# Substitutions in a nanobody designed against phosphoglycolate phosphatase

Target, phosphoglycolate phosphatase: MNKYKVILFDLDGTLSDPKVGITKSVQYALHKMGIFEPDIDKLEGFIGPPLQVSFTEYYNFNEANSQKAINLYRERFKEKGMFENELYLNIPLLLESLIEQGNALVVATSKPTVFSEQILKHFNIDQYFELIVGSNLDGTRASKTEIIQYILDTYTEFKLGDFIMIGDRKHDIIGSNNTGIDSIGVTYGYGSFEELKHSNPTFIVDTVEQLKDILMGSKVK

Starting nanobody (VHH): QVQLVESGGGLVQPGGSLRLSCVASGFTYDSSYIYYMGWFRQAPGKEREGLSRIRLNNPRFTSYSDSVKGRFTISRDNAKNTVYLQMNSLKPEDTAVYYCARIDVNPREDIIEVYWGQGTQVTVSS

The predicted pose of the binder on its target:
Amino acid sequence: MNKYKVILFDLDGTLSDPKVGITKSVQYALHKMGIFEPDIDKLEGFIGPPLQVSFTEYYNFNEANSQKAINLYRERFKEKGMFENELYLNIPLLLESLIEQGNALVVATSKPTVFSEQILKHFNIDQYFELIVGSNLDGTRASKTEIIQYILDTYTEFKLGDFIMIGDRKHDIIGSNNTGIDSIGVTYGYGSFEELKHSNPTFIVDTVEQLKDILMGSKVK
Amino acid sequence: QVQLVESGGGLVQPGGSLRLSCVASGFTYDSSYIYYMGWFRQAPGKEREGLSRIRLNNPRFTSYSDSVKGRFTISRDNAKNTVYLQMNSLKPEDTAVYYCARIDVNPREDIIEVYWGQGTQVTVSS
Repeated sequence: MNKYKVILFDLDGTLSDPKVGITKSVQYALHKMGIFEPDIDKLEGFIGPPLQVSFTEYYNFNEANSQKAINLYRERFKEKGMFENELYLNIPLLLESLIEQGNALVVATSKPTVFSEQILKHFNIDQYFELIVGSNLDGTRASKTEIIQYILDTYTEFKLGDFIMIGDRKHDIIGSNNTGIDSIGVTYGYGSFEELKHSNPTFIVDTVEQLKDILMGSKVK
Repeated sequence: QVQLVESGGGLVQPGGSLRLSCVASGFTYDSSYIYYMGWFRQAPGKEREGLSRIRLNNPRFTSYSDSVKGRFTISRDNAKNTVYLQMNSLKPEDTAVYYCARIDVNPREDIIEVYWGQGTQVTVSS
């Protein structure tokens, strides 16, 4: 028997590498608002957190300008950015192994649910997830705390100890801590080891194979 | 109105079997929703315990609590709007009121709706 009955996965930086799609769509939005940033590598901070949080933090946008930027971002993201995306190596094999073990798999992402569903379908991995939960398009339920809590509320038959959240950014770990569930920080995404460590995760792993070892109940000790 | 009606409870000897049924009525189908049904039980003086859950539109997604895994099996018959709990190798500690539940989920609309049956008594004793 494995310890965790329900496994929550972040999407961006955990299941797939969305760098090109996200950063080029942010660049498009900034250019439309008169801010010229030609280097998409400087926009990597947008990968993971809600868009409004990132526009406020990096560009000091107020609510109105953040909403304008988000609308512009979505113009490009809907057409191109969503599919400028790549799965991390061995993700489909991991997901199949967990399904065969009997785990329930769920996506918990700050990305809007409607976009997340399309991305997962594009990769043909939507079939592994019994629930896909992201933010609402109107910006509500955008924090990882809120997203995780929604998922917990749908699983009345399990205890908090039956859940684990897997993500690559501090917001994944903080959301897990706020809701009382365990977490795995993955270093192969966009959060540094130090960002993850500082947030006090249950585990930190460097590879999808190490992630599998923990989730399959292999001798991690 | 929506209704869940359990049946199949009763008295059974240790080691015996029972099959519970839950008939759902008054529910409408909306393709934007995900529908689950599950079984719970509550023994006297104890908290309600979740036992098993099945996704109606994809029954590949089933789950069991550790207390019943290997002894109980959840299944469904969509033609009759019915979910079953086959209970084998029953023990005195399985004595409880058993409840059917339905969980209707739409993450896009931030909706979780839970519906409960009235319960059916299962007693395991010699």

The target site includes a strand (Leu131 to Val133) and the preceding Glu130, a helical patch (Thr113, Val114, Glu117), and a second helix (Tyr150, Asp153, Thr154) leading into a loop (Tyr155 to Phe158). The binder's CDR1 and CDR2 meet Glu130, its framework rests on that loop, and its CDR3 spans both helices and target Arg141. Numbering is sequential along each chain.

All structures and binding effects described here are computed, and none is measured. Each mutant is built on and compared with the template, the best design up to that point.

## Tyr36 to Phe and Ile111 to Glu

With Tyr36 changed to Phe in CDR1 and Ile111 to Glu in CDR3, binding is predicted to be compromised. In the template, Tyr36 hydrogen-bonds to the backbone of target Glu130, and the Ile111 backbone to target Tyr150. The mutant cannot be placed reliably on the target, and the effects of the lost hydroxyl and the added charge cannot be separated. The template is unchanged.

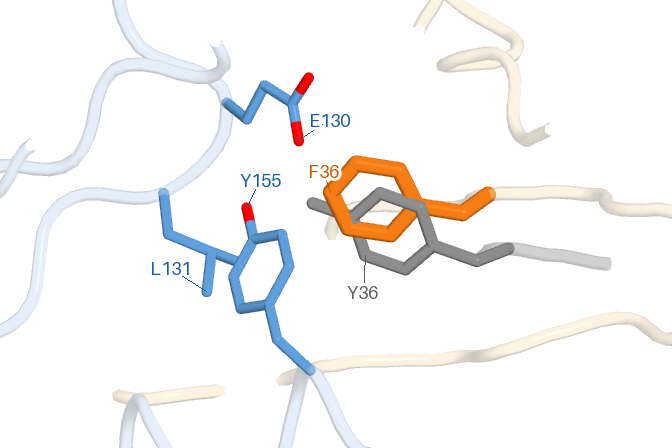
Tyr36 to Phe, with the old side chain in gray, the new one in orange, and target Glu130, Leu131 and Tyr155 in blue. Dashes in these pictures mark polar contacts in a single prediction; the discussion ignores those that don't recur across predictions.

## Phe61 to Gly

For Phe61 to Gly in CDR2, the predicted direction of binding is downward. Phe61 lies against target Tyr128 and Glu130, whereas the mutant has no dependable bound model. Glycine removes the ring and loosens the backbone, either of which could account for the loss. Phe61 stays.

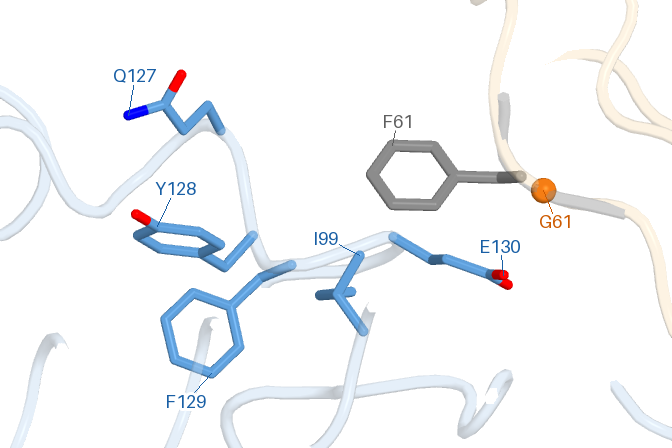
Phe61 to Gly, with target Ile99 and Gln127 through Glu130.

## Arg55 to Tyr

Relative to the template, Arg55 to Tyr in CDR2 is predicted to bind worse. Arg55 donates a hydrogen bond to the backbone of target Glu130, and the mutant's position is uncertain. A rigid, bulky ring may fit poorly beside this target loop. The substitution is dropped.

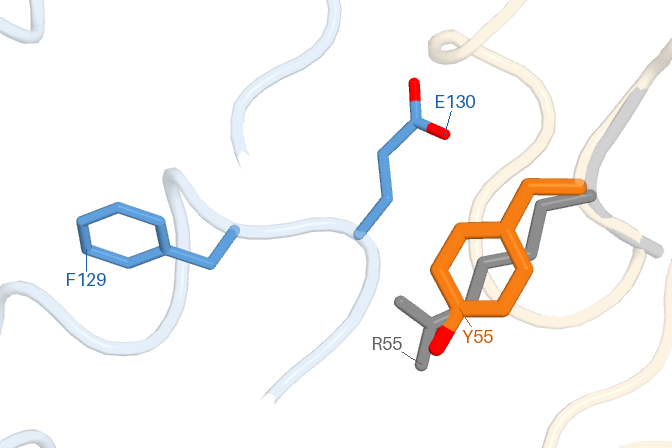
Arg55 to Tyr, with target Phe129 and Glu130.

## Arg53 to Val

Introducing Arg53 to Val in CDR2 is expected to lower binding sharply. Arg53 forms salt bridges with target Glu130 and Glu157, hydrogen-bonds to the backbone of target Thr154, and rests against target Tyr155 and Glu157. Valine is short and uncharged, so it probably cannot serve this acidic region, and no credible complex emerges. Arg53 is retained.

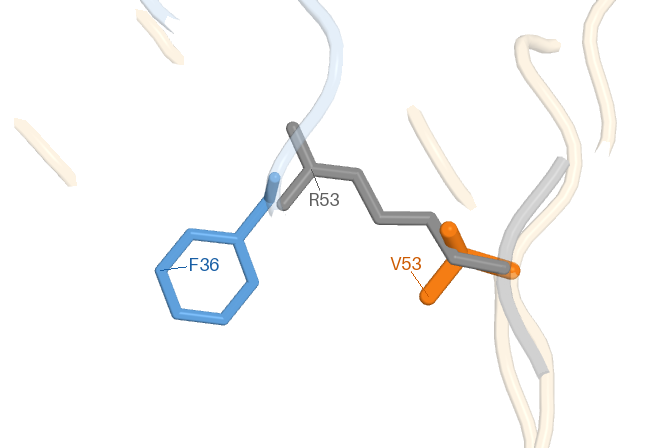
Arg53 to Val, with the template overlaid on the mutant's pose and target Phe36 drawn.

## Val114 to Tyr

Introducing Val114 to Tyr into the binder's CDR3 raises its predicted affinity. The valine makes no consistent contact, whereas the tyrosine hydrogen-bonds to target Thr156 and the backbone of target Thr154. The larger side chain apparently reaches a helix end that valine leaves unused. This mutant becomes the template.

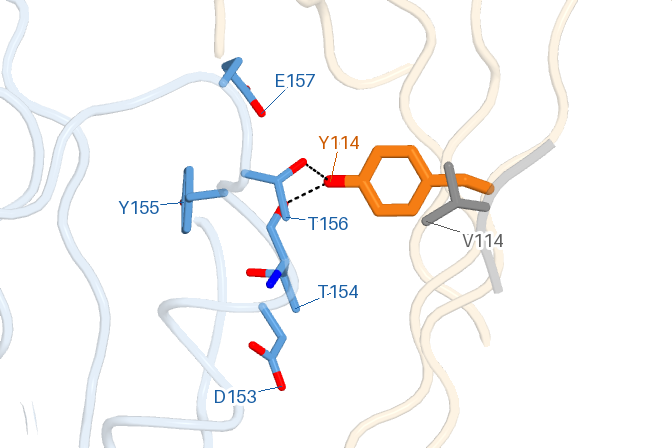
Binder Val114 to Tyr, with target Asp153 through Glu157.

## Arg53 to Phe

For Arg53 to Phe, the prediction is greatly reduced binding. In this template, Arg53 pairs with target Glu130 and Glu157 and hydrogen-bonds to target Tyr155 and the Thr154 backbone. The mutant finds no well-defined placement. Phenylalanine offers bulk without charge or side-chain donors, which suggests that size alone is insufficient here. The template stands.

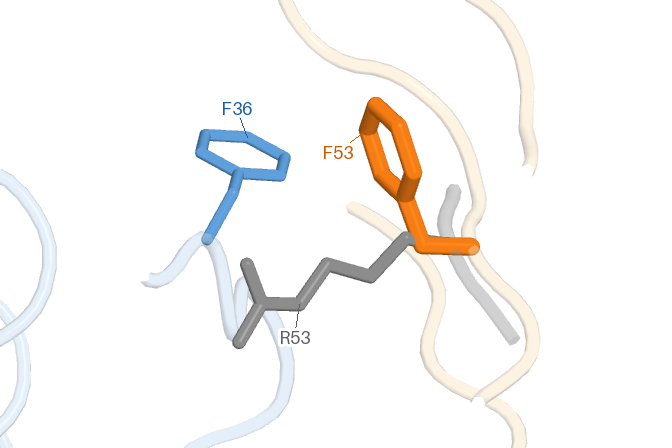
Arg53 to Phe, with the template overlaid on the mutant's pose and target Phe36 drawn.

## Ile112 to Thr

If Ile112 in CDR3 is changed to Thr, binding is expected to suffer. Ile112 sits on the helical face formed by target Tyr150, Asp153 and Thr154. The smaller, more polar threonine probably covers that face less well, although the mutant's pose is too uncertain to confirm this. Ile112 is kept.

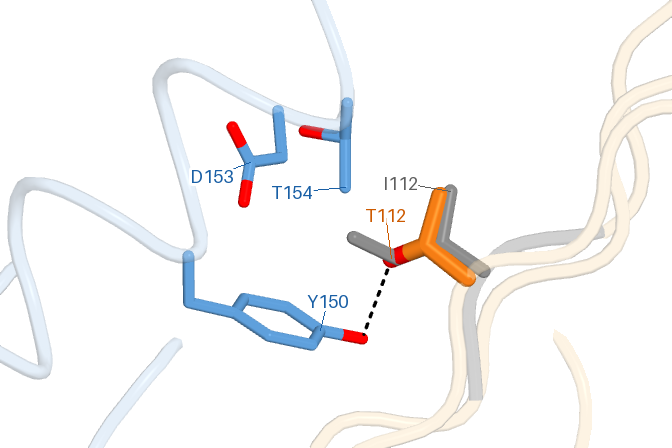
Ile112 to Thr, with target Tyr150, Asp153 and Thr154.

## Ile34 to Tyr

For Ile34 to Tyr in CDR1, predicted binding moves steeply upward. Isoleucine only grazes target Glu130 and Leu131. Tyrosine packs against both and hydrogen-bonds to the backbone of target Ile132. The ring likely fills a gap beside the strand while bringing its hydroxyl within reach of a polar partner. This mutant, carrying Tyr34 and Tyr114, becomes the template.

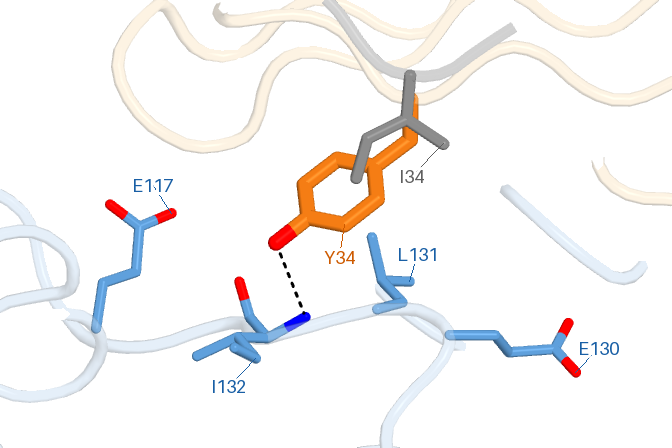
Ile34 to Tyr, with target Glu117, Glu130, Leu131 and Ile132.

## Pro107 to Lys

Against the template, Pro107 to Lys in CDR3 is predicted to bind far worse. Pro107 nestles against target Val133 and Tyr150, with its backbone hydrogen-bonded to target Arg141. The mutant yields no trustworthy complex. Lysine may be too long and flexible for this largely nonpolar spot, and its charge may be unwelcome near target Arg141. Pro107 remains.

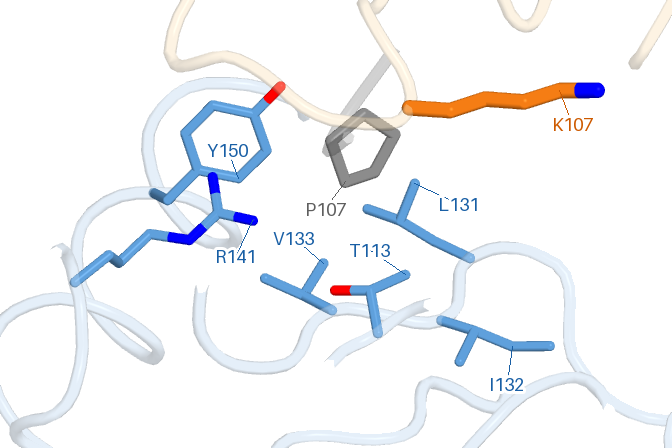
Pro107 to Lys, with target Leu131, Val133, Arg141 and Tyr150.

## Tyr114 to Phe

Introducing Tyr114 to Phe is expected to leave binding essentially intact. Binder Tyr114 packs against target Thr156 and hydrogen-bonds to it and to the target backbone at Asp153, Thr154 and Thr156. Phenylalanine gives up those bonds but lies against target Thr154 and Thr156. The advantage over valine therefore seems to come mainly from the ring. The template keeps Tyr114.

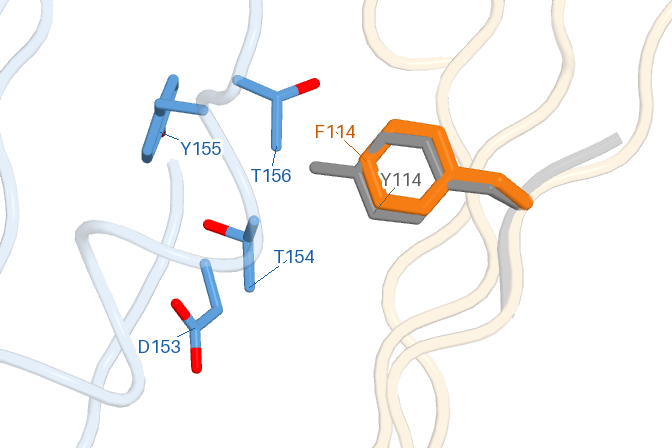
Tyr114 to Phe, with target Asp153 through Thr156.

## Arg108 to Trp

Introducing Arg108 to Trp into CDR3 lowers the binder's computed affinity. Arg108 lies across target Thr113 and Val114 and forms a salt bridge with target Glu117. Tryptophan covers the same residues, replacing the salt bridge with a hydrogen bond. The patch remains engaged, so the contacts do not clearly explain the loss. Arg108 stays.

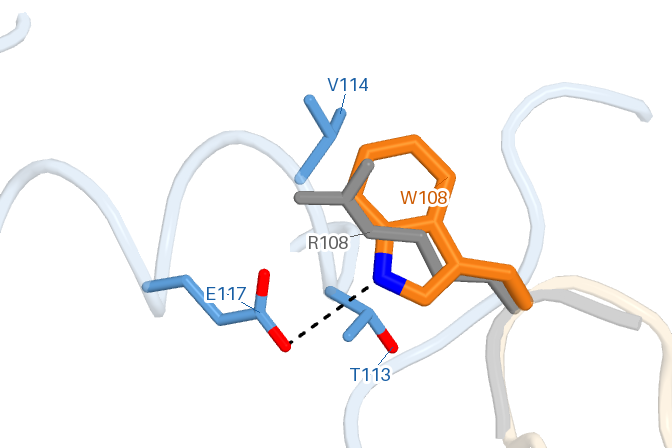
Arg108 to Trp, with target Thr113, Val114 and Glu117.

## Arg53 to Thr and Arg60 to Tyr

For Arg53 to Thr with Arg60 to Tyr, both in CDR2, the prediction is much weaker binding. Arg53 bridges target Glu130 and Glu157, while Arg60 merely brushes target Ile99. The mutant has no reliable bound arrangement. Losing Arg53 is a plausible cause, given the valine and phenylalanine mutants, but a contribution from Tyr60 cannot be excluded. Neither substitution is kept.

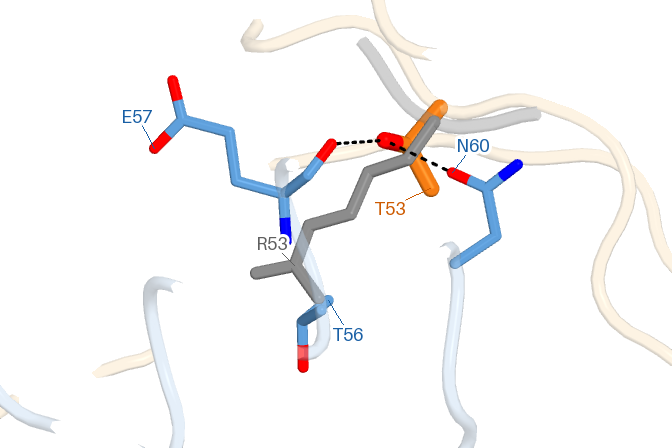
Arg53 to Thr, with the template overlaid on the mutant's pose and target Thr56, Glu57 and Asn60 drawn.

## Tyr36 to Phe and Arg55 to Asn

If Tyr36 is changed to Phe and Arg55 to Asn, binding is predicted to improve. Position 36 trades a hydrogen bond to the backbone of target Glu130 for packing against that residue. Arg55 only skims target Phe129 and Glu130 in this template, and Asn55 only skims Glu130.

Elsewhere, binder Phe40, Ser63 and Val105 gain packing against target Thr156, Phe158 and Leu131, respectively, while binder Phe61 leaves target Phe129. The smaller side chains may let the interface settle differently, but neither can be credited alone. Both enter the template. Phe36 thus appears tolerable, which casts suspicion on Glu111 in the earlier pairing, although the templates differ.

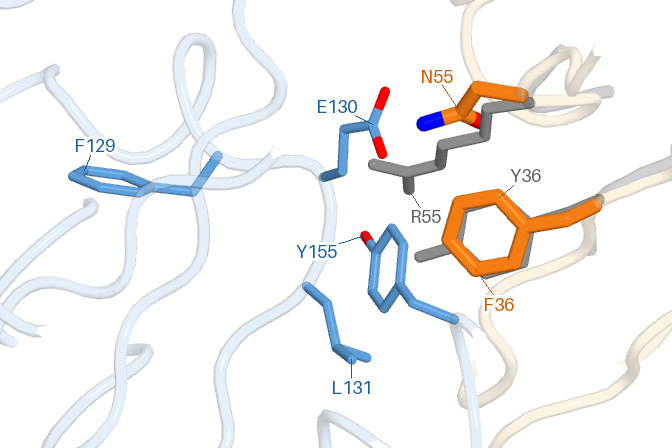
Tyr36 to Phe and Arg55 to Asn, with target Phe129, Glu130, Leu131 and Tyr155.

## Thr62 to Arg

For Thr62 to Arg in CDR2, predicted binding shows no clear shift. Both residues make only marginal contact with target Gly102, so the added length and charge probably find no partner at this edge of the site. The template retains Thr62.

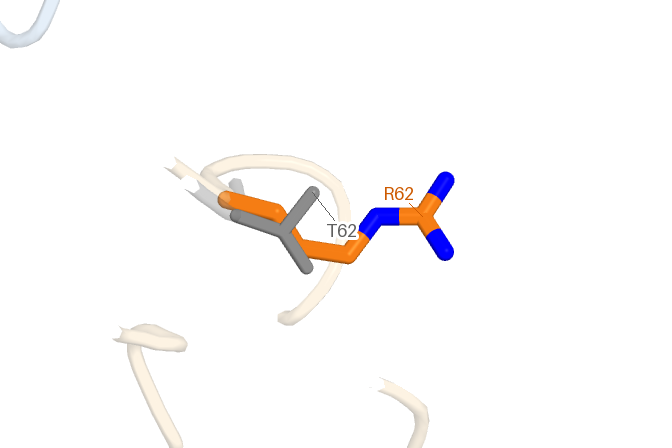
Thr62 to Arg, with no target residue near enough to be drawn.

## Arg108 to Tyr

Compared with the template, Arg108 to Tyr is predicted to bind about equally well. Tyrosine preserves the packing against target Thr113 and Val114, and exchanges the salt bridge to target Glu117 for packing and a hydrogen bond. Binder Val105 loses its packing against target Leu131, and binder Pro107 against target Leu131 and Val133.

The charge at position 108 thus seems dispensable. Tryptophan makes the same contacts as tyrosine yet fares worse, perhaps because of its greater bulk. The template keeps Arg108.

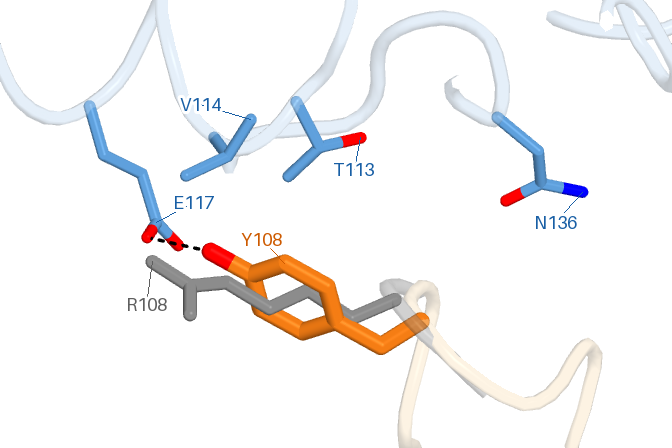
Arg108 to Tyr, with target Thr113, Val114, Glu117 and Asn136.

## Tyr34 to Ile

Returning Tyr34 to Ile is expected to lower binding. Here Tyr34 hydrogen-bonds to target Glu117 and packs against target Glu130 and Leu131, whereas isoleucine retains only the Leu131 contact. Binder Phe40 and Tyr114 also lose packing against target Thr156, and Tyr114 loses its bond to that residue's backbone. A new hydrogen bond from binder Arg60 to the backbone of target Gln127 apparently does not compensate. Tyr34 stays.

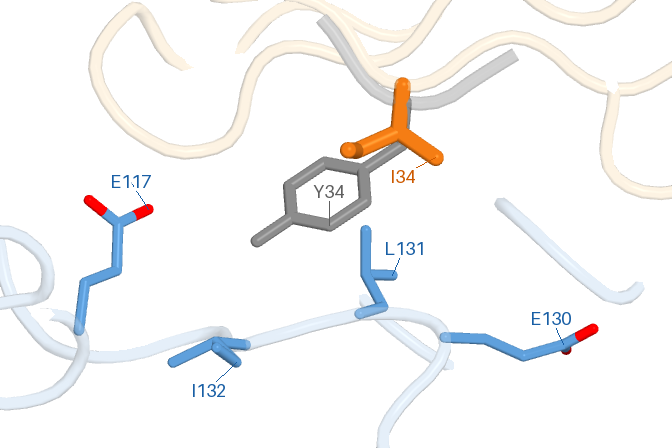
Tyr34 to Ile, with target Glu117, Glu130, Leu131 and Ile132.

## Arg60 to Asp and Pro107 to Ala

Introducing Arg60 to Asp and Pro107 to Ala together greatly lowers the binder's modelled affinity. Position 60 loses its faint contact with target Ile99. Ala107 packs against target Tyr150 and its backbone hydrogen-bonds to target Arg141 and Tyr150, but it lacks proline's packing against target Leu131 and Val133. Binder Phe40 also parts from target Thr156. Reduced coverage of the strand is a plausible cause, although the charge reversal at position 60 is not tested separately. The pair is not carried forward.

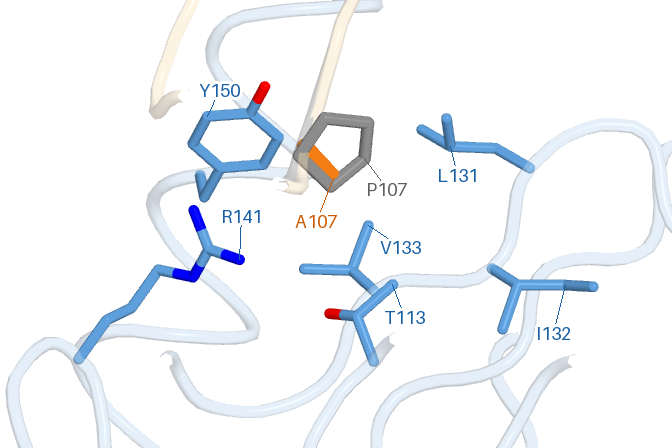
Pro107 to Ala, with target Leu131, Val133, Arg141 and Tyr150.

## Final design

The best design carries Ile34 to Tyr, Tyr36 to Phe, Arg55 to Asn and Val114 to Tyr. It is predicted to bind far better than the starting nanobody, and its interface is modelled with confidence.

Final sequence: QVQLVESGGGLVQPGGSLRLSCVASGFTYDSSYYYFMGWFRQAPGKEREGLSRINLNNPRFTSYSDSVKGRFTISRDNAKNTVYLQMNSLKPEDTAVYYCARIDVNPREDIIEYYWGQGTQVTVSS

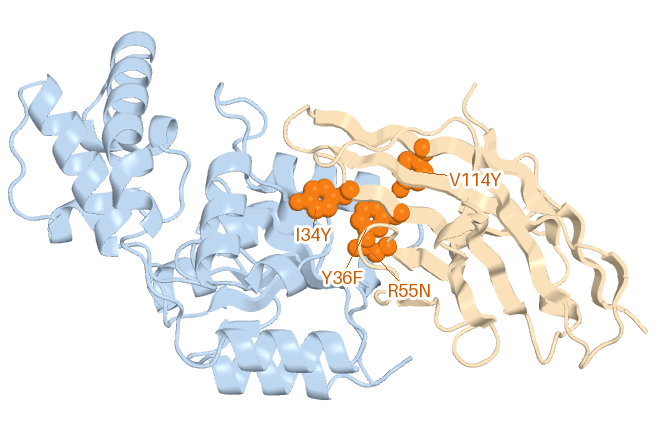
The final complex, with the target in pale blue, the binder in pale orange, and side chains that differ from the start as orange spheres.

## What this target wants from a binder

The predictions favor arginine at binder position 53, facing the acidic region around target Glu157, and proline at 107, against target Leu131, Val133 and Tyr150. They favor tyrosine at 34 beside the target strand, and an aromatic ring at 114, either tyrosine or phenylalanine, against target Thr156. Binder Phe61 and Ile112 supply nonpolar packing, and Phe36 with Asn55 is favored as a pair. Position 108 accepts arginine or tyrosine opposite target Glu117, and position 62 tolerates threonine or arginine.

The predictions most strongly disfavor the uncharged replacements tried at 53, lysine at 107, and the combination of Asp60 with Ala107. They also argue against isoleucine at 34, valine at 114, glycine at 61, threonine at 112, tyrosine at 55, tryptophan at 108, and Glu111 paired with Phe36. Overall, they favor keeping the charged anchor at 53 and surrounding it with side chains shaped to pack against the target strand and the end of the neighboring helix.